# Side-chain swaps in a minibinder against a Phocaeicola glycoside hydrolase domain

The target was a glycoside hydrolase family 97 C-terminal domain-containing protein from Phocaeicola, possibly represented here by a single domain.

Target sequence: MLKYLAEVPTSWDQTIPLAACVGEYAVLAKQKGNTWYIGGLNAWGERTIQVDCSFLPQDKKYTIEIFQDKKRSNKNANLYEHKIMDMDNKNIIEMFMASGGGFVMVIREK

The site lay mainly across the target's β-strands and neighbouring loops, against which the 67-residue binder set two helices.

Starting binder: MSEERELLKEAREFLESFLEDLKELLKYSKKEAEENSSEEEEETVKTIENLIRIAEEKIEEFDEELQ

Here is the predicted structure of the unmutated complex.
């Protein structure tokens, strides 16, 4: 599954599968220009995953904008948390996903 | 406000690309399930269909914020 996603034709510069558990969730990264995006989608059960940022170029600093599920979401989970943090390619970021939820990160070099 | 709005548009565009990748994966997975008549591969198809629905719902949430 993951390897096939990396080969799907797209107008984006790069697609990098980061994680998948067959039957449960998928996490991938895409690059367009100088911006990277990481997204996760989670079908069943709340989970927290670790996102390894080592795919990013080293010796650079990045700003991450994160849109993620709230841990106490109800059926009206139209609201998300928006966070901003600095990071580099050595970071491992914990990301919560609600059942039937996910996240998006937008990553730019400082 | 304007910065956050542009960021939401970028996140939405990324999610659309993710969704399109999942739709291509679904086509592949359906072919595999049909050829193998496998319960495991049928469960994989259902999971991909669910992930597609979740991606569509997330995109709709971003669209509501962008209105």
């Amino acid at each position: 599954m993951l390897k096939y996603l990396a080969e799907v034709p797209t107008s984006w510069d790069q697609t990098i599968p980061l994680a998948a558990c067959v039957g449960e969730y998928a996490v991938l990264a895409k690059q367009k220009g100088n911006t990277w995006y990481i997204g996760g989608l989670n079908a069943w059960g709340e989970r927290t995953i670790q996102v390894d940022c080592s795919f990013l170029p080293q010796d650079k600093k990045y700003t991450i904008e994160i849109f993620q599920d709230k841990k106490r979401s109800n059926k009206n989970a139209n609201l998300y948390e928006h966070k901003i943090m600095d990071m580099d390619n050595k970071n491992i970021i914990e990301m919560f996903m609600a059942s039937g939820g996910g996240f998006v990160m937008v990553i730019r070099e400082k | 406000m304007s910065e956050e709005r542009e960021l939401l548009k970028e996140a939405r565009e990324f999610l659309e690309s993710f969704l399109e990748d999942l739709k291509e994966l679904l086509k592949y997975s359906k072919k595999e399930a049909e050829e193998n008549s496998s319960e495991e591969e049928e469960e994989t198809v259902k999971t991909i269909e669910n992930l597609i629905r979740i991606a569509e719902e997330k995109i709709e949430e971003f669209d509501e914020e962008l209105q």

All structures and effects on binding are a model's computed estimates, not measurements. Swaps refer to binder positions, and each mutant was compared with the parent sequence, meaning the best design up to that point.

## N50Q

Binder Asn50, in helix 2, only grazed target Ala43 and Trp44. For the N50Q variant, the predicted strength of binding grew. Gln50 packed against both residues, probably because an extra methylene brought it within reach of this loop. The mutant became the parent sequence.

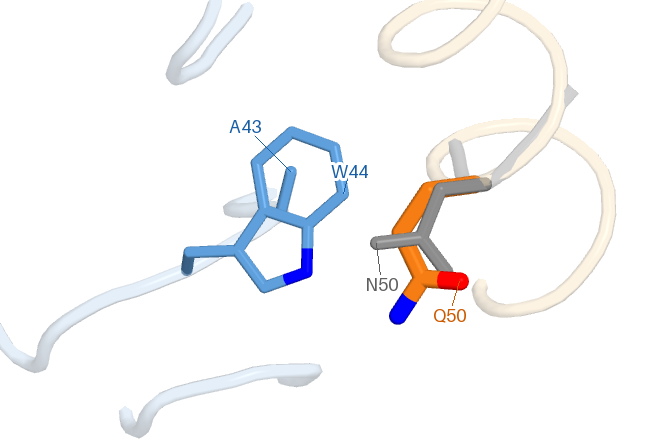
N50Q beside target Ala43 and Trp44, with the old side chain gray, the new one orange and target residues blue. Here and below, any dashes link polar atoms that lie close in one sampled model; the text goes by what most predictions agree on, which may be fewer bonds.

## I48V

In the parent sequence, Ile48 of helix 2 had no stable contact with the target. I48V was expected to leave binding about as it was. Valine merely brushed target Met1, suggesting that the deleted methyl group had mattered little. The swap was not kept.

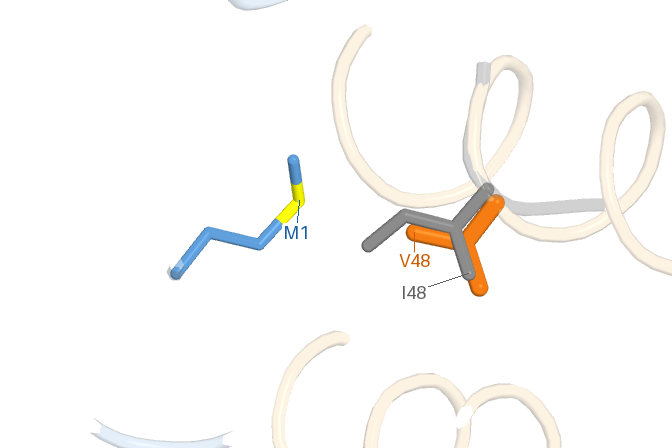
I48V near target Met1.

## F14I/L22Y/L51F

Binder Phe14, in helix 1, nestled among target Trp12, Leu28, Lys30, Tyr37, Ile38, Gly39 and Val104. Binder Leu22 grazed target Leu41, and binder Leu51 rested on target Leu41, Asn42 and Ala43. Modelled target engagement fell sharply with F14I/L22Y/L51F, and the mutant was discarded. It could not be placed reliably on the target, so losing one ring could not be distinguished from crowding by two new ones.

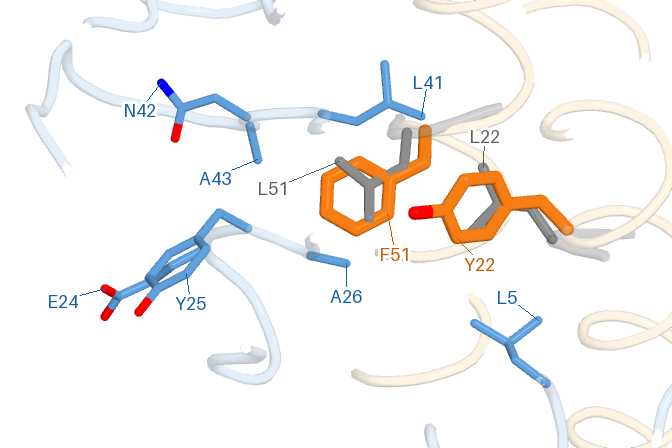
L51F and L22Y with target residues including Tyr25, Ala26, Leu41 and Ala43.

## S29L

Binder Ser29, in helix 1, lightly touched target Met1. For the S29L variant, computed binding strength held about level. Leucine found no lasting partner, so its added hydrophobic surface presumably went unused. The parent sequence stood.

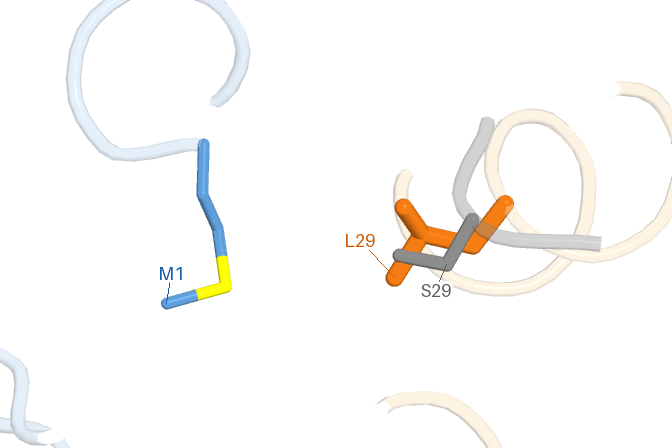
S29L near target Met1.

## E57D

Glu57 of helix 2 did not consistently reach the target. E57D was predicted to make little difference to binding. Aspartate retained the charge and likewise lacked a partner, which probably explained the tolerance. It was not adopted.

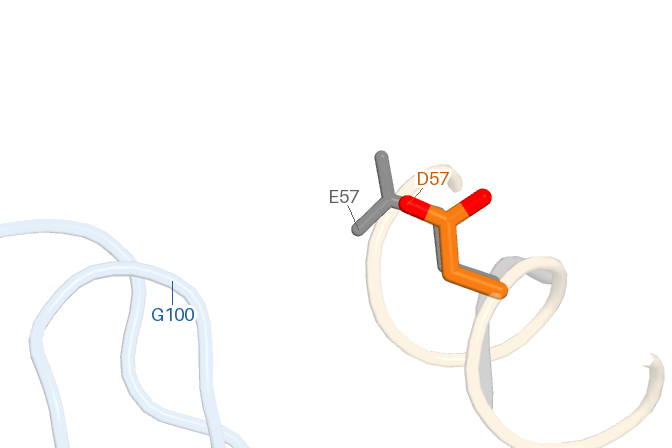
E57D near target Gly100.

## E10L/T44V/K58Y

Binder Glu10 lay on target Tyr37 and formed a salt bridge with target Arg108, while binder Thr44 leaned on target Val22. Binder Lys58 paired with target Asp69 and touched target Gly101. Predicted engagement with E10L/T44V/K58Y was comparable to that of the parent sequence, which was retained.

Both salt bridges disappeared. Leu10 stayed on target Tyr37, and Val44 only grazed target Val22. Tyr58 hydrogen-bonded to target Asp69 and the Gly102 backbone and packed against target Tyr80, Gly101 and Gly102. Gains and losses may have cancelled.

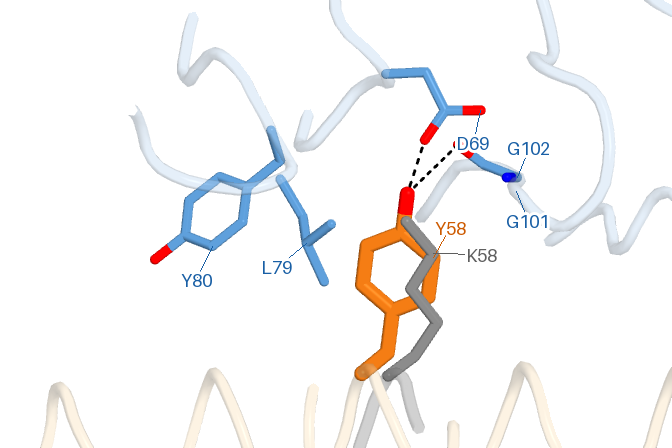
K58Y with target Asp69, Leu79, Tyr80, Gly101 and Gly102.

## D21E/Q50F/K58R

Binder Asp21 and Lys58 formed salt bridges with target Lys30 and Asp69, respectively, and binder Gln50 lay against target Ala43 and Trp44. For the D21E/Q50F/K58R variant, the predicted strength of binding shrank. Both bridges survived, and Phe50 additionally reached target Gly100. However, Arg58 did not pack on target Gly101, and binder Phe14 lost target Leu28. The larger side chains may have shifted the fit, but none could be singled out, and none was kept.

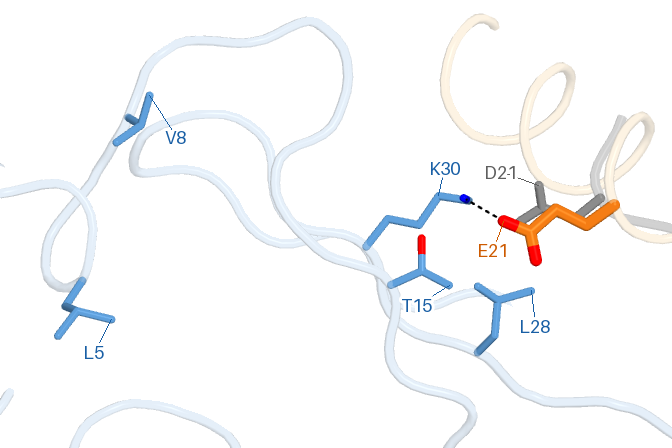
D21E with target residues including Thr15, Leu28 and Lys30.

## F14W

Binder Phe14 occupied the largely hydrophobic pocket lined by target Trp12, Leu28, Tyr37 and Val104. F14W was expected to weaken binding greatly. Tryptophan stayed in the pocket but lost target Leu28 and Ile38, while binder Ala11 and Leu15 lost target Phe67 and Val104, respectively. The larger indole probably could not seat as phenylalanine had, disturbing helix 1. The swap was rejected.

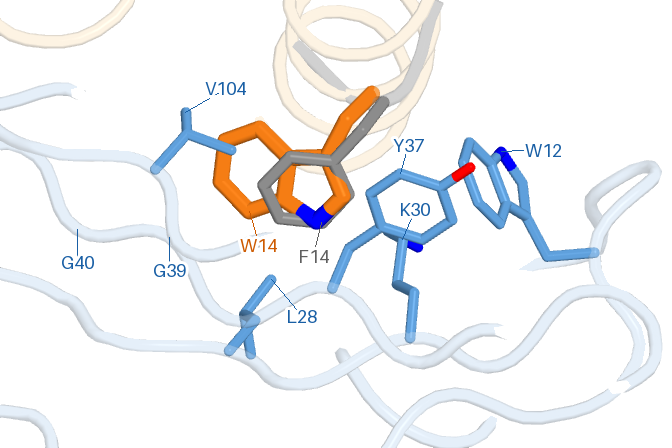
F14W among target residues including Trp12, Leu28, Tyr37 and Val104.

## L25I

Binder Leu25, in helix 1, rested on target Met1 and Leu5. Modelled engagement was essentially unchanged by L25I. Isoleucine kept target Leu5 and traded Met1 for Tyr4, suggesting that this edge of the site accepted either hydrophobic shape. The parent sequence remained in place.

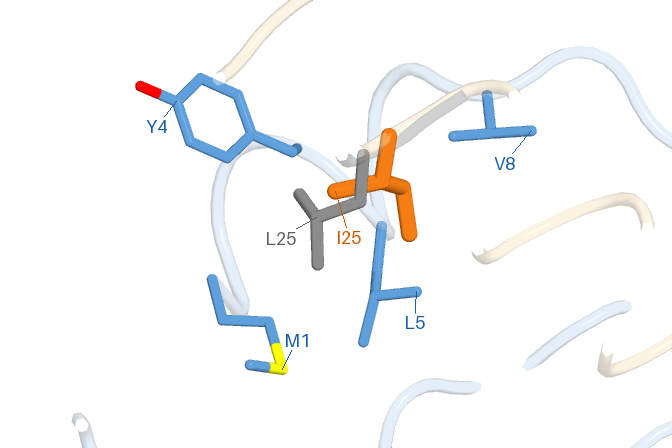
L25I with target Met1, Tyr4, Leu5 and Val8.

## F14Y/E24D/A55R

Binder Phe14 filled its pocket, binder Glu24 touched target Val8, and binder Ala55 just reached target Leu41. For the F14Y/E24D/A55R variant, computed binding strength dropped steeply, and the swaps were abandoned.

Tyr14 exchanged packing on target Leu28 for a hydrogen bond to its backbone, and Asp24 stayed on target Val8. Arg55 packed on target Leu41, paired with target Asp69 and bonded to the target Gly101 backbone, but binder Glu13 lost its salt bridge to target Lys32. A buried hydroxyl or a bulky arginine could have been costly, though neither was isolated.

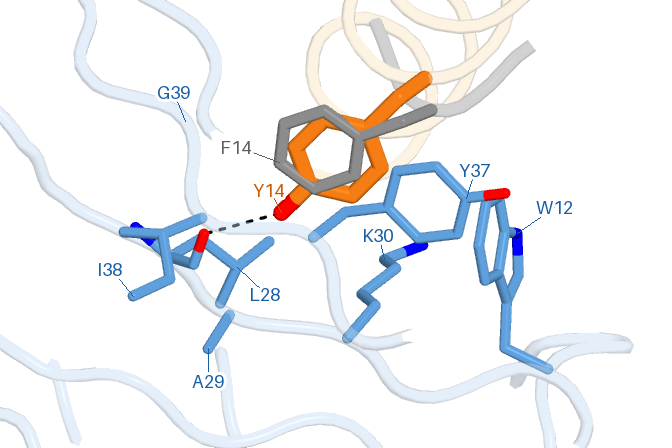
F14Y among target residues including Trp12, Leu28, Lys30 and Tyr37.

## I54V

Binder Ile54, in helix 2, lay over target Gly100 and Gly101. I54V was predicted to improve binding. Valine kept both contacts and added target Leu41, against which binder Ala55 now also packed, while binder Gln50 gained a hydrogen bond to the target Ala43 backbone. Glycines leave a flat surface, and the shorter side chain probably let the helix settle closer. The mutant became the parent sequence.

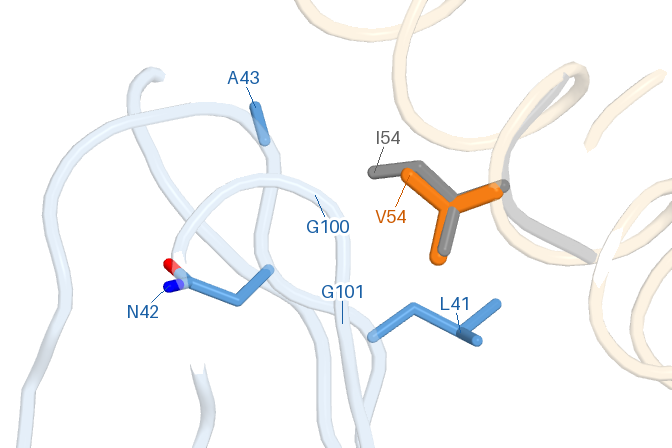
I54V with target Leu41, Asn42, Ala43, Gly100 and Gly101.

## T47V/V54T/E65M

Binder Thr47 hydrogen-bonded to the target Gly23 backbone and touched target Glu24 and Trp44. Binder Val54 covered target Leu41, Gly100 and Gly101, and binder Glu65 met target Tyr80. With T47V/V54T/E65M, predicted engagement matched that of the parent sequence, which stood.

Val47, lacking a hydroxyl, retained only target Glu24. Thr54 preserved valine's packing and bonded to the target Asn42 backbone, and Met65 stayed on target Tyr80. Binder Gln50 lost its backbone bond, so polar gains and losses may have balanced.

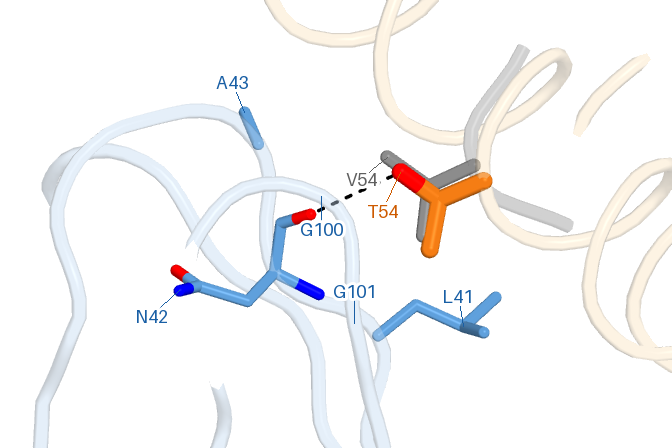
V54T with target Leu41, Asn42, Ala43, Gly100 and Gly101.

## E10M/E57I/K58Y

Binder Glu10 touched target Tyr37 and paired with Arg108, and binder Glu57 grazed target Gly100. Binder Lys58 paired with target Asp69 and lay on Gly101 and Gly102. For the E10M/E57I/K58Y variant, the predicted strength of binding rose, making it the parent sequence.

Met10 packed against target Thr35 and Tyr37, binder Glu3 took over the bridge to target Arg108, and Ile57 brushed target Leu79. Tyr58 packed on target Tyr80 and Gly102 and hydrogen-bonded to target Asp69 and the backbones of Asp69 and Gly102. Broader packing with a replacement salt bridge may have helped. No single swap could be credited, particularly as K58Y had also appeared in a neutral mutant.

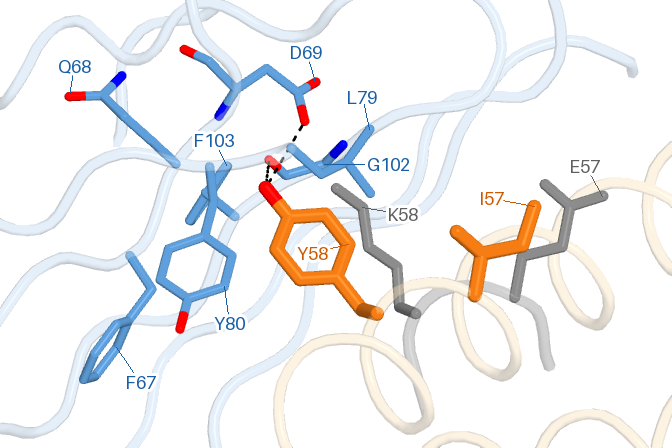
K58Y and E57I with target residues including Asp69, Leu79, Tyr80 and Gly102.

## Y58I

Binder Tyr58 hydrogen-bonded to target Asp69 and Gly102 and leaned on target Tyr80. Y58I was expected to leave binding roughly as it was. Isoleucine packed on target Asp69 and Gly102 without hydrogen bonds, suggesting that those bonds were dispensable or offset by new contacts from helix 1. Tyrosine was retained.

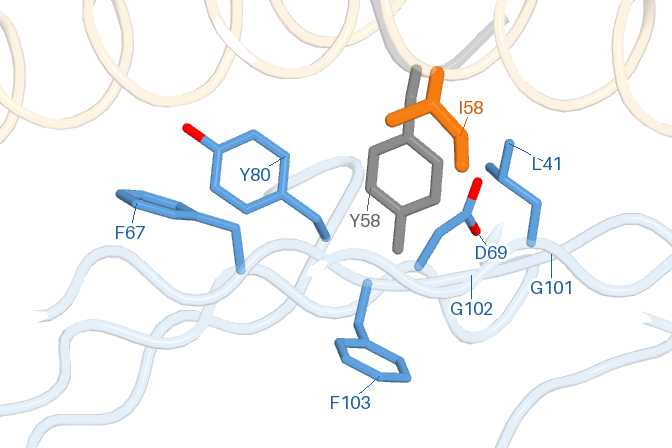
Y58I with target residues including Asp69, Tyr80 and Gly102.

## E43H

Glu43 of helix 2 had no persistent partner on the target. Computed engagement after E43H remained comparable. Histidine bonded to the target Gly23 backbone and packed on target Trp44, and the contacts did not explain why this brought no gain. The swap was not carried forward.

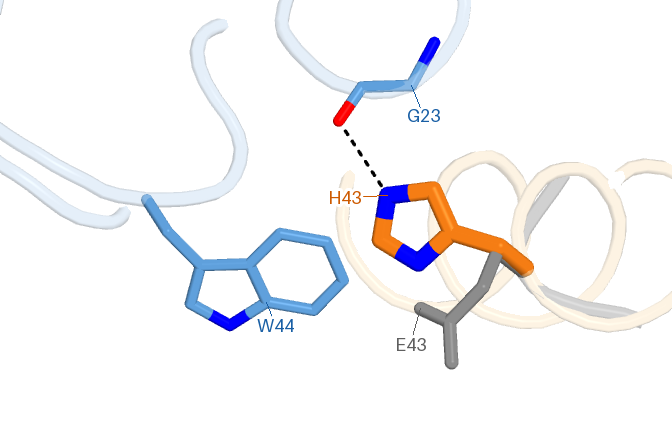
E43H with target Gly23 and Trp44.

## A55L

Binder Ala55, in helix 2, sat against target Leu41. For the A55L variant, modelled binding strength declined. Leucine still met target Leu41, but binder Phe14 lost target Leu28 and binder Phe18 lost target Ala26. The extra bulk probably propped the binder away from the strands, a reading also compatible with the Arg55 mutant. Alanine stayed.

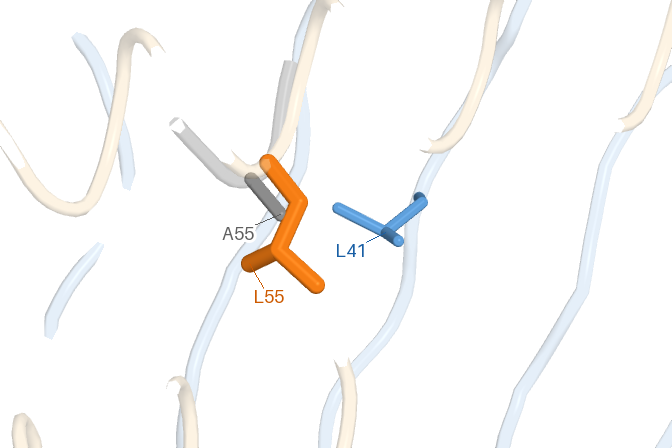
A55L beside target Leu41.

## E24R

In the current parent sequence, Glu24 of helix 1 made no steady contact. E24R was predicted to have little effect on binding. Arginine reached target Val8 but formed no salt bridge, so the reversed charge presumably counted for little. It was not kept.

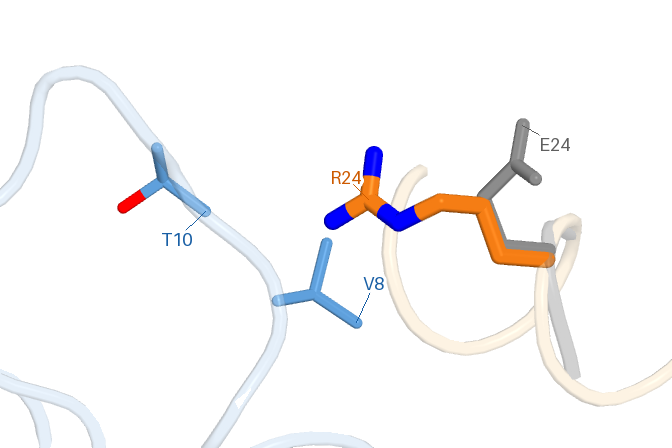
E24R near target Val8 and Thr10.

## T44R

Binder Thr44, in helix 2, now only skimmed target Val22. Predicted engagement with T44R resembled that of the parent sequence, which was retained. Arginine packed on target Met1 instead, probably exchanging one marginal contact for another.

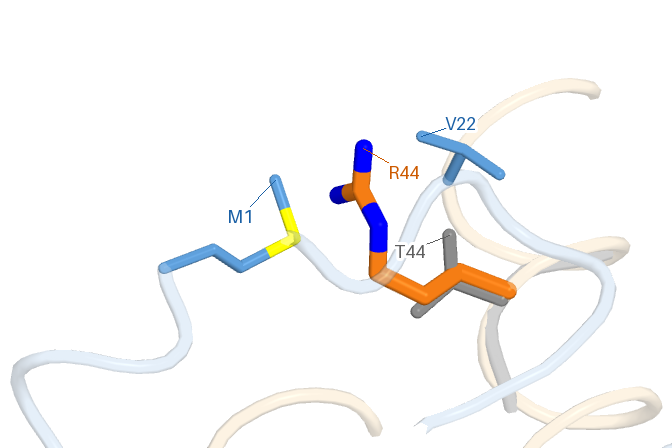
T44R with target Met1 and Val22.

## E13A

Binder Glu13, in helix 1, packed on target Trp12 and paired with target Lys32. For the E13A variant, the computed strength of binding persisted. Alanine lost the salt bridge and only grazed target Trp12. Exposed ion pairs compete with water and often contribute little, which may have applied here. The parent sequence stood.

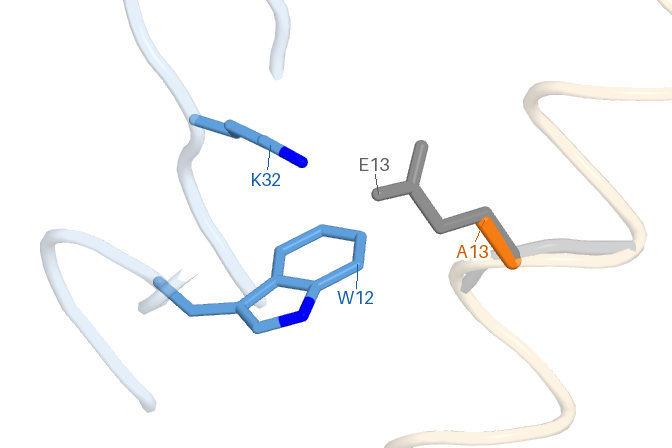
E13A with target Trp12 and Lys32.

## The final design and what the predictions favored

The best design carried E10M/N50Q/I54V/E57I/K58Y. It was predicted to bind far better than the starting binder, with a confidently modelled interface.

Final binder: MSEERELLKMAREFLESFLEDLKELLKYSKKEAEENSSEEEEETVKTIEQLIRVAEIYIEEFDEELQ

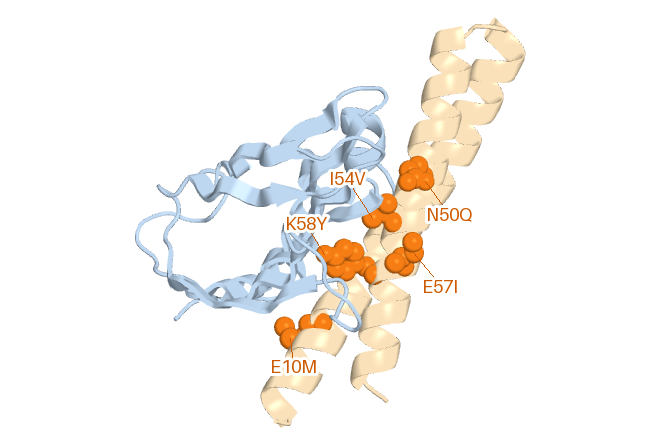
The final complex, with the target pale blue, the binder pale orange and side chains differing from the start as orange spheres.

On helix 1, the predictions favored phenylalanine at binder position 14, in the pocket formed by target Trp12, Leu28, Tyr37 and Val104. Every mutant that replaced it fared far worse, although only tryptophan was tested alone. Binder Leu7, Leu8, Ala11, Leu15 and Phe18 extended this hydrophobic face, and binder Asp21 paired with target Lys30, but their individual importance was not established.

On helix 2, the predictions favored compact side chains beside binder Leu51: valine at 54, over target Leu41, Gly100 and Gly101, and alanine at 55. Glutamine outperformed asparagine at 50, facing target Ala43 and Trp44. Met10, Ile57 and Tyr58 were favored as a set, with isoleucine serving about equally well at 58. Binder positions 13, 24, 25, 29, 43, 44 and 48 tolerated the swaps tried without predicted benefit. The models argued against replacing binder Phe14, adding bulk at 55, or assuming that extra peripheral contacts would strengthen binding.